How can an antibody grip a helical surface whose few hydrophobic side chains lie among many charges of both signs? That is the problem posed by this site on a MoaD/ThiS family protein from Nitrospirota: covering the oily patch also means accommodating its charged neighbors. Every structure and binding effect here is predicted by computer, and none is measured.

Target: MVTVLVLGNTLRDAVGESQIEVDLAAPTTVKKLIEANPDQLGGLLRFIVSREALITVNKKIGTEDSPVKDGDTVKFAHQSRTSYDGTRDIPI

Starting antibody Fv: VH: QVHLVQSGAEVKKPGASVKVSCKASGYTFTKSYIHWVRQAPGQRLEWMGWILPGSGITRYSQKFQDRVTITRDTSASTAYMELSSLRSEDTAVYYCALDRQNSLILAPLIWGQGTMVTVSS VL: DIVMTQSPDSLAVSLGERATINCKSSQNVLYSKYNKNFLAWYQQKPGQPPKLLFYWASTRASGVPDRFSGSGSGTDFTLTISSLQAEDVAVYYCHQSLHDPPTFGGGTKVEIK

Co-folded model of the target and the binder:
């Protein structure tokens, strides 16, 4: 099982949950974990491509290319960026 | 199936506001992004913003952010777009469009029928 | 904002002939980590909302006839109608959703010659 943690109201609304357990048959990457689980994790994609999601794997800063194995914890935390709606300073 | 039904055509004077409704059926309203897109006569489609209906969190186009407000009523499965301080160049068809949160497409899939808003003195 | 430039602005094609519509983005719309171009094509007939034809540049939406095809990557994209039918008279728009805000092309009006 991989534990996926979702932090921040924006990402939690987009995913529908704050914590997700995902079965993992073999080592993978963060991006492949999302692609294989669109119903659970697909809502993250919009915020990942807009650079509004900080990714960590086992509490270390990661990217979509970061390796993920069984027992790992992957966290997506909402990060504000300069935006056209003025929400830049939402706390991380 | 999934349907978006919008409120009827509106005629407004400059300086007024308009509020267009968009009722969703056949899909879980809180599992979608609802976009608002307008099209002036003979012009391209122009994105105005979106709402996450579960929380009410919105994003607006920089062009419209001072005049547009997007809201929802989850019990009615209805999104709303209000545009204030109307000008003649706001004459357009206003569309709502649905994008599913659980897809990797990032593009509106289902569109409402459109609402013509005419701004004239 | 990312500019989506379509060519030609209008196109007159005889029934059964090929129609070719080009779209160029001012920035790359390929998200390399997923190997997906966040480029869509829409068909819009008079008095109707847009209808999704393609997403990810070349993936056909449900119910779209086989005579339509989408191709390209990065900044240059093509929508092709291999054998134009009367019901294909419409304005066609490309759309990118990789960069905020999402933007549409200026449209290509396809008519019967």
């Amino acid at each position: 099982m991989v534990t996926v943690l979702v932090l921040g109201n924006t990402l939690r609304d987009a995913v529908g949950e704050s914590q997700i357990e995902v079965d993992l048959a073999a080592p993978t990457t963060v991006k492949k974990l999302i692609e294989a689980n669109p119903d659970q994790l697909g809502g993250l994609l919009r915020f990942i491509v807009s650079r509004e999601a900080l990714i960590t794997v086992n509490k270390k800063i990661g990217t979509e290319d970061s390796p993920v194995k069984d027992g790992d914890t992957v966290k997506f935390a909402h990060q504000s960026r300069t935006s056209y709606d003025g929400t830049r300073d939402i706390p991380i | 199936q999934v349907h978006l039904v919008q409120s009827g055509a509106e005629v407004k004077k400059p300086g007024a506001s308009v509020k267009v409704s968009c009722k969703a059926s056949g899909y879980t309203f809180t599992k979608s992004y609802i976009h608002w897109v307008r099209q002036a006569p003979g012009q391209r489609l122009e994105w105005m913003g979106w709402i996450l209906p579960g929380s009410g969190i919105t994003r607006y186009s920089q062009k419209f952010q001072d005049r547009v407000t997007i809201t929802r009523d989850t019990s009615a499965s209805t999104a709303y777009m209000e545009l204030s301080s109307l000008r003649s160049e706001d004459t357009a068809v206003y569309y709502c469009a649905l994008d599913r949160q659980n897809s990797l497409i990032l593009a509106p899939l289902i569109w409402g029928q459109g609402t013509m808003v005419t701004v004239s003195s | 904002d990312i500019v989506m430039t379509q060519s030609p602005d209008s196109l007159a094609v005889s029934l059964g002939e090929r129609a070719t519509i080009n779209c160029k983005s001012s920035q790359n719309v390929l998200y390399s980590k997923y190997n997906k171009n966040f480029l869509a094509w829409y068909q819009q007939k008079p008095g109707q909302p847009p209808k999704l034809l393609f997403y990810w540049a070349s993936t056909r939406a449900s119910g779209v006839p086989d005579r339509f095809s989408g191709s390209g990557s990065g900044t240059d994209f093509t929508l092709t109608i291999s054998s134009l039918q009367a019901e294909d008279v419409a304005v066609y728009y490309c759309h990118q959703s990789l960069h905020d805000p999402p933007t549409f092309g200026g449209g290509t009006k396809v008519e019967i010659k």

Antibody residues are marked heavy or light and numbered sequentially along each chain; unmarked residues are the target's. Initially, heavy Y33 and W50 lie against R46 and F47, heavy D99 pairs with R46, and CDR-L1 covers L45 and V49. Each mutant is built on and compared with the reference, the best design so far.

## Mutant 1

What happens with heavy S55→E and R59→M, both in CDR-H2?

Result: The pair is computed to be very unfavorable, with no reliable binding geometry. In the reference, heavy S55 hydrogen-bonds to D13 and heavy R59 pairs with E52. Placing an acid beside D13 and removing a salt bridge could both contribute.

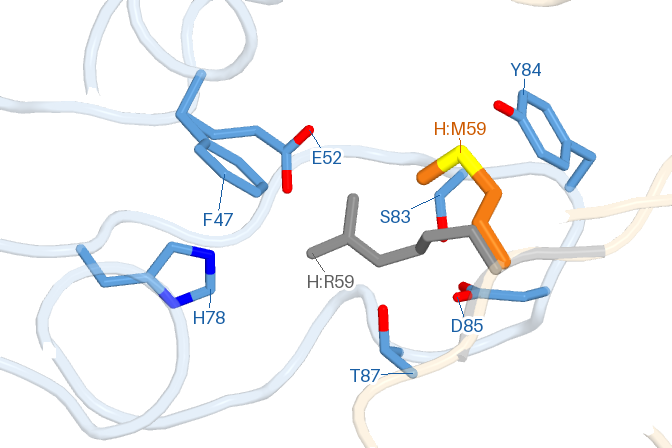
Heavy R59→M overlaid on the reference pose near F47 and E52, with the old side chain gray, the new orange and target residues blue. Each close-up shows one of several predicted models, with close polar atoms joined by dashes; only those that persist from model to model count as bonds in the text.

## Mutant 2

How do heavy L52→I, G54→K and S103→D fare with light Y31→F?

Result: They are expected to hurt. Without its hydroxyl, light 31 cannot hydrogen-bond to E64. Heavy I52 reaches F47 and heavy K54 bonds to the V15 backbone, but the antibody shifts, and heavy Y33 and W50 both leave F47.

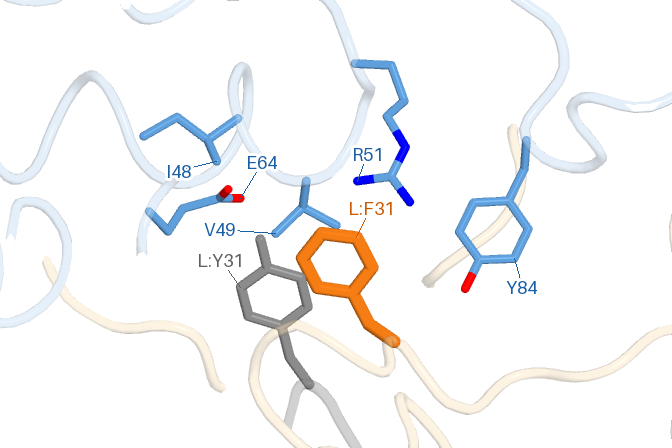
Light Y31→F beside V49, R51 and E64.

## Mutant 3

What does light Y34→F do in CDR-L1?

Result: It is computed to be favorable and gives a new reference. The ring loses its hydrogen bond to E64, keeps K31, E35 and L45, and adds I34. Nonpolar packing may be worth more here than a hydroxyl that must shed water to make its bond.

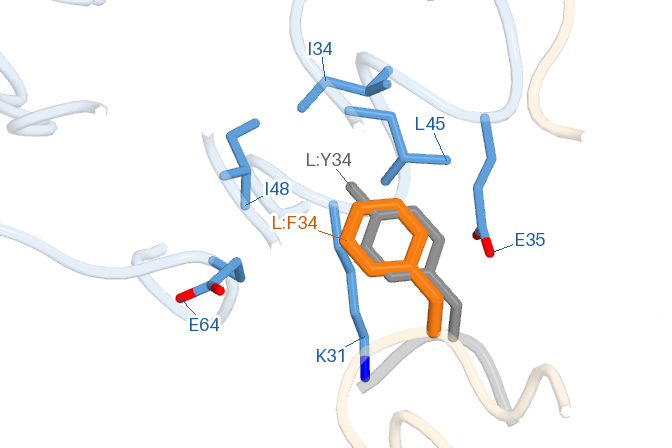
Light Y34→F among K31, I34, E35, L45 and E64.

## Mutant 4

What about heavy Y33→R, G54→S and I57→L with light Y31→S?

Result: The set is expected to hurt badly, and no dependable complex emerges. Arginine puts a positive charge where heavy Y33 meets R46, while serine removes the light-chain ring lying on V49. Either might be costly, though neither is tested alone.

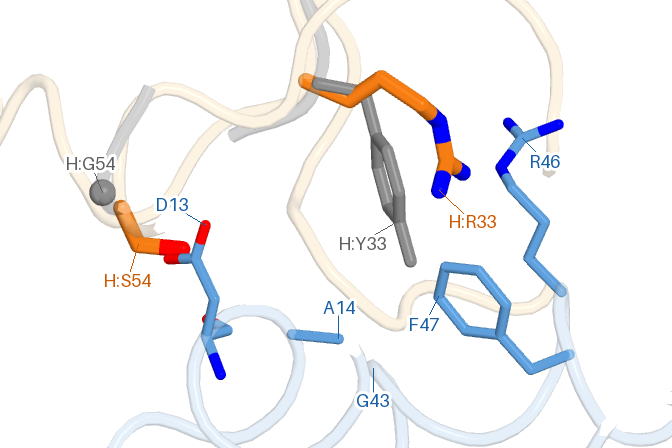
Heavy Y33→R and G54→S overlaid on the reference pose near D13, R46 and F47.

## Mutant 5

How does light F34→S compare?

Result: This mutation is computed to be unfavorable. Phenylalanine rests against K31, I34, E35 and L45, whereas serine only grazes E35. It is probably too small to cover the patch.

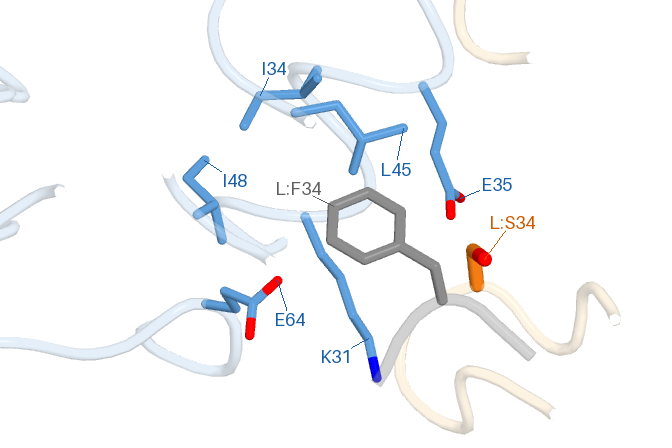
Light F34→S facing K31, I34, E35 and L45.

## Mutant 6

What follows from light F34→Y plus light D100→L in CDR-L3?

Result: Together they are expected to hurt. Tyrosine regains the E64 hydrogen bond and loses I34, undoing mutant 3. Leucine gives up a salt bridge to R81 and merely brushes S50 and E52; its own cost is unclear.

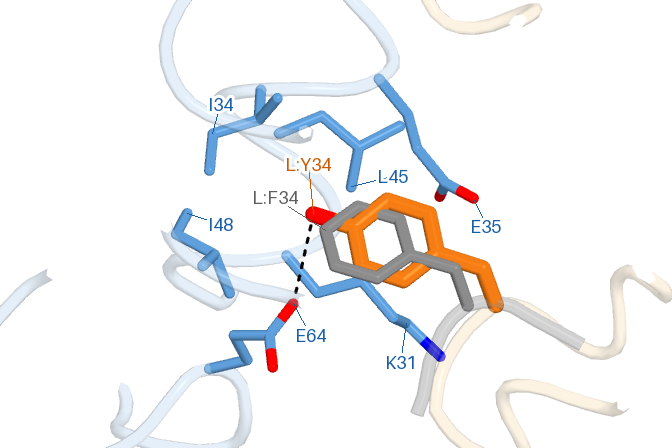
Light F34→Y near I34, L45 and E64.

## Mutant 7

What is the effect of heavy L104→Q in CDR-H3?

Result: It is computed to be roughly neutral, and leucine stays. Glutamine keeps G42 and L45 but loses E35 and P38. A flexible polar side chain of similar size appears tolerable.

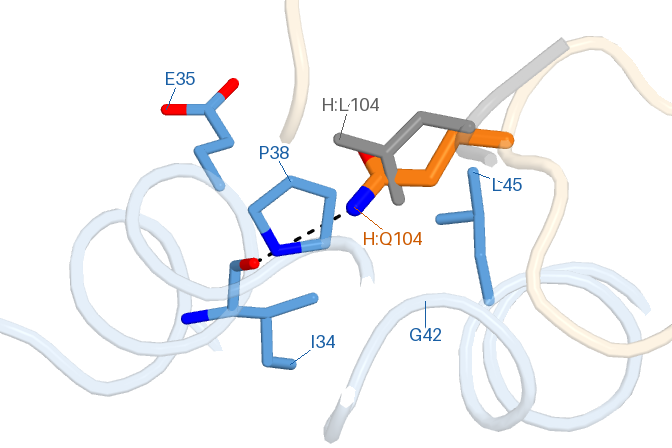
Heavy L104→Q beside E35, P38, G42 and L45.

## Mutant 8

How does heavy Q101→P fare with light K33→D?

Result: The combination is computed to be unfavorable. Proline, which has no backbone NH, loses the backbone hydrogen bond to G43 and the contact with A14. At light 33, a salt bridge to D65 becomes a meeting of like charges.

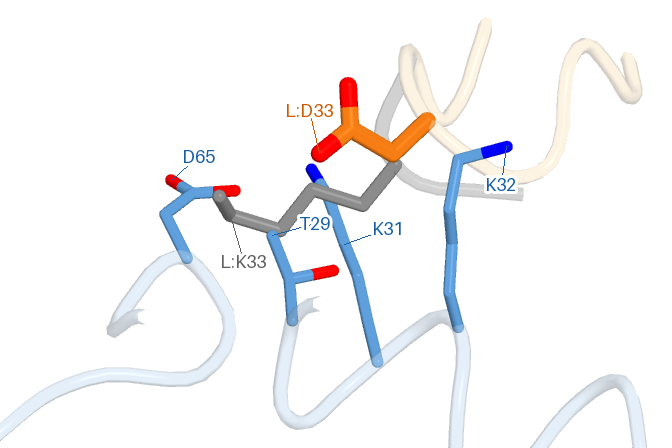
Light K33→D near K31, K32 and D65.

## Mutant 9

What does heavy L104→Y do?

Result: It is expected to hurt greatly. Tyrosine retains E35 and L45 but loses P38 and G42. Glutamine also sheds contacts, without penalty, so these losses hardly explain the drop. The bulky, rigid ring may fit poorly.

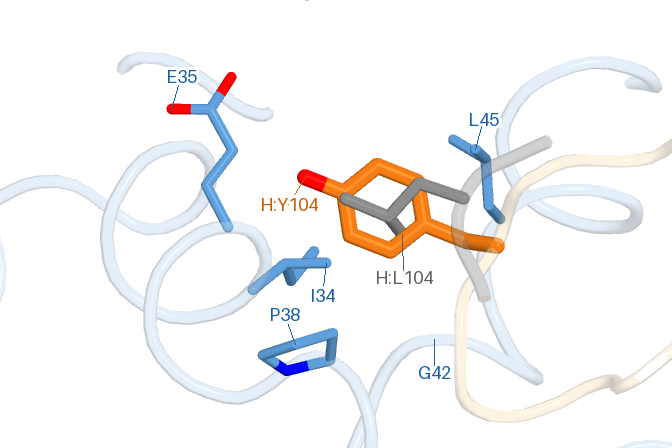
Heavy L104→Y beside E35, P38, G42 and L45.

## Mutant 10

How does heavy I57→T fare with light K33→D?

Result: The pair is expected to help, and both enter the reference. Threonine keeps the contact with T10 and adds a hydrogen bond to it, while heavy N102 gains bonds to the G42 and G43 backbone. Light D33 lies against K32 but remains near D65. Threonine is a plausible contributor, although no mutant isolates it.

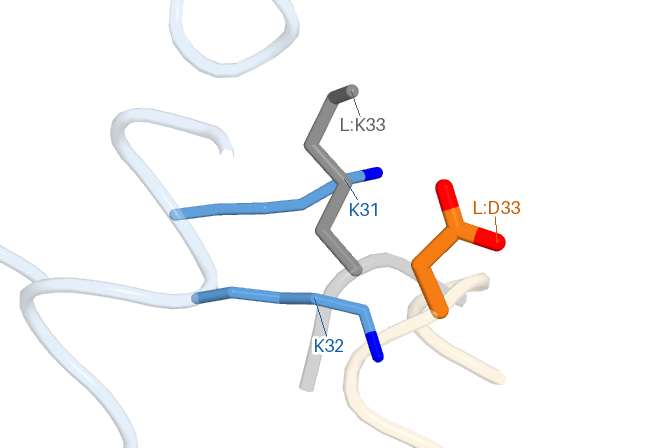
Light K33→D next to K31 and K32.

## Mutant 11

What comes of heavy S55→G with light Y31→E and F34→L?

Result: These are computed to be strongly unfavorable, and the antibody cannot be placed with confidence. Glycine removes a hydroxyl that bonds to D13. Two rings covering K31 and L45 also disappear, one replaced by a charge that probably suits the hydrophobic patch poorly.

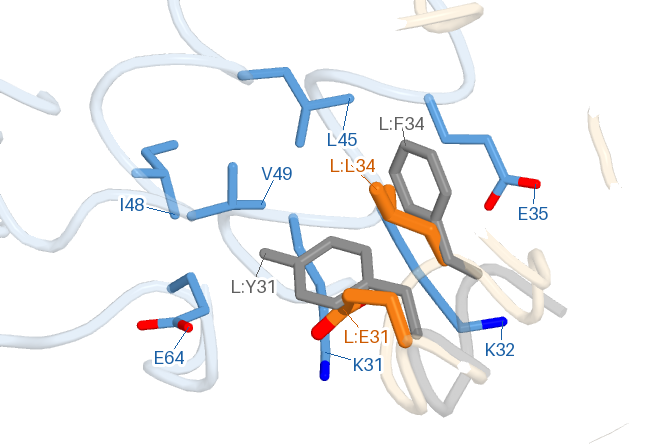
Light Y31→E and F34→L overlaid on the reference pose near K31, L45 and V49.

## Mutant 12

What happens with heavy L52→M and D99→E plus light V29→L and K36→R?

Result: The set is computed to be favorable and is carried forward. Methionine keeps D13 and A14 and extends to T10 and F47, perhaps thanks to its longer, unbranched chain. Heavy E99 preserves the R46 salt bridge. Light 29 still has no stable target contact, and light 36 still only skims E35. The credit belongs to the group.

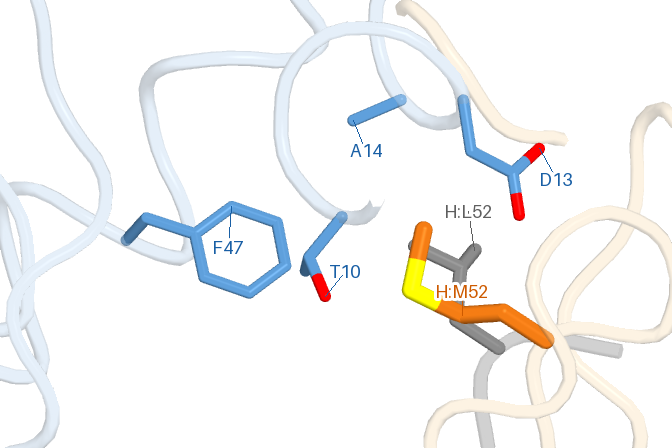
Heavy L52→M among T10, D13, A14 and F47.

## Mutant 13

What about heavy S103→T with light F34→H and P101→H?

Result: They are expected to help, and all three join the reference. Light H34 keeps a ring against E35, trading K31 and L45 for A36. Nearby, light D33 now forms a salt bridge with K32, and light R36 with E35. Heavy T103 hardly reaches the target and light H101 makes no lasting contact, so better charge pairing along CDR-L1 is a possible explanation.

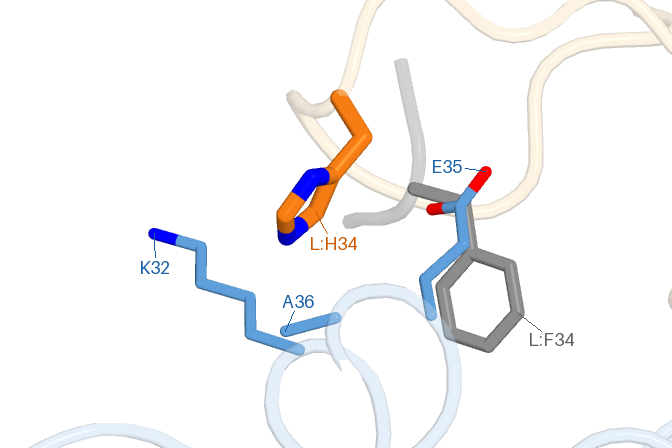
Light F34→H beside K32, E35 and A36.

## Mutant 14

What is the effect of heavy L106→K in CDR-H3?

Result: It is computed to be highly unfavorable. Leucine touches L45 and R46 only lightly, but lysine brings a positive charge toward R46, which may repel it. The antibody shifts, separating heavy W50 from R46 and breaking CDR-H3 hydrogen bonds to D13 and V15.

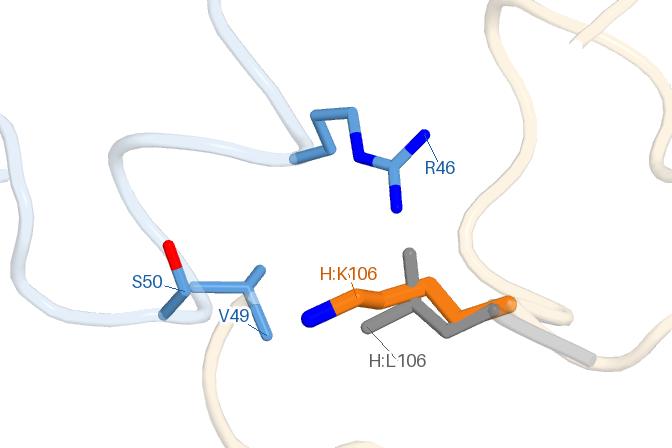
Heavy L106→K near R46, V49 and S50.

## Mutant 15

How do heavy G54→Y and T57→K fare with light Y31→E and D100→S?

Result: They are expected to hurt severely, leaving no trustworthy pose. The threonine bonded to T10 is gone, and an acid replaces the tyrosine bonded to the acidic E64. Both are plausible causes, but the four mutations cannot be disentangled.

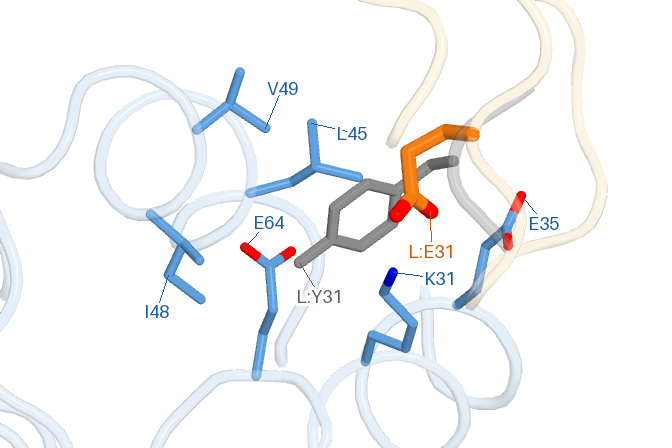
Light Y31→E overlaid on the reference pose near L45, V49 and E64.

## Mutant 16

What follows from heavy Y33→W and T103→Y with light S32→N and D100→T?

Result: This combination is computed to be very unfavorable. Tryptophan adds contact with F47, but light 32 exchanges its hydrogen bonds to E35 for bonding to E64. Heavy Y103 and light T100 scarcely engage. The antibody moves, and CDR-H2 loses bonds to T10 and the backbone bond from heavy S55 to D13, which may outweigh the gains.

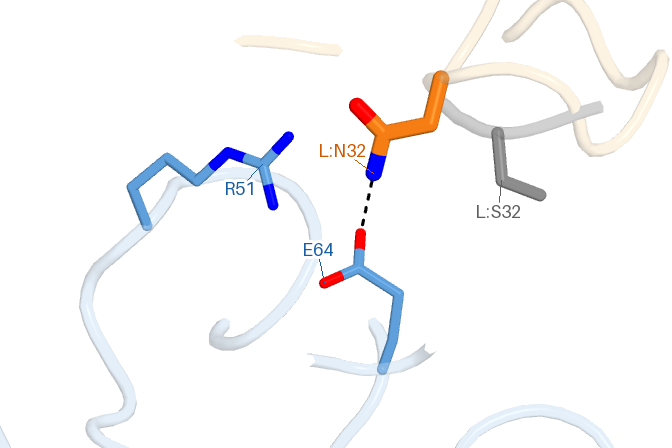
Light S32→N near R51 and E64.

## What the target wants

The best design is mutant 13, predicted to bind far better than the start, with a confidently modelled interface. It carries heavy L52→M, I57→T, D99→E and S103→T, and light V29→L, K33→D, Y34→H, K36→R and P101→H.

Final sequence: VH: QVHLVQSGAEVKKPGASVKVSCKASGYTFTKSYIHWVRQAPGQRLEWMGWIMPGSGTTRYSQKFQDRVTITRDTSASTAYMELSSLRSEDTAVYYCALERQNTLILAPLIWGQGTMVTVSS VL: DIVMTQSPDSLAVSLGERATINCKSSQNLLYSDHNRNFLAWYQQKPGQPPKLLFYWASTRASGVPDRFSGSGSGTDFTLTISSLQAEDVAVYYCHQSLHDHPTFGGGTKVEIK

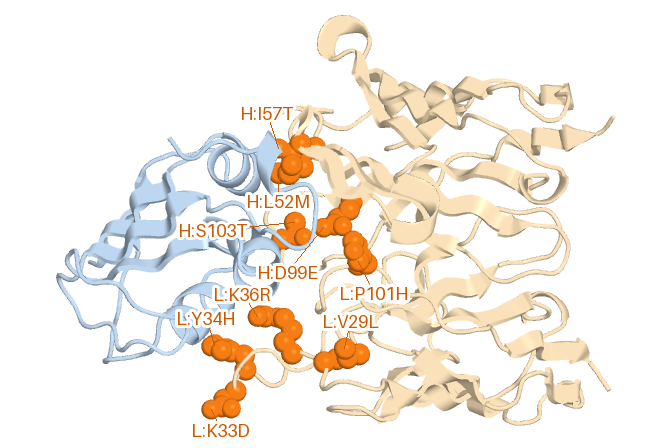
The final complex, with the target pale blue, the antibody pale orange and side chains that differ from the start as orange spheres.

On the heavy chain, the predictions favor surrounding R46 and F47 with tyrosine at 33, tryptophan at 50, methionine at 52 and an acid at 99. Small hydroxyl side chains at heavy 55 and 57 bond to D13 and T10, while heavy N102 holds the target backbone. Heavy 104 accepts a medium-sized leucine or glutamine.

On the light chain, they favor tyrosine at 31, spanning L45, V49 and E64, and a ring without a hydroxyl at 34. Light D33 complements K32, and light S32 and R36 engage E35. Many of these preferences rest on modelled contacts or grouped mutations.

The clearest things to avoid, each computed alone, are serine at light 34, tyrosine at heavy 104 and lysine at heavy 106. Replacing heavy Y33, heavy S55 or light Y31 also looks risky, since every combination that does so is expected to hurt.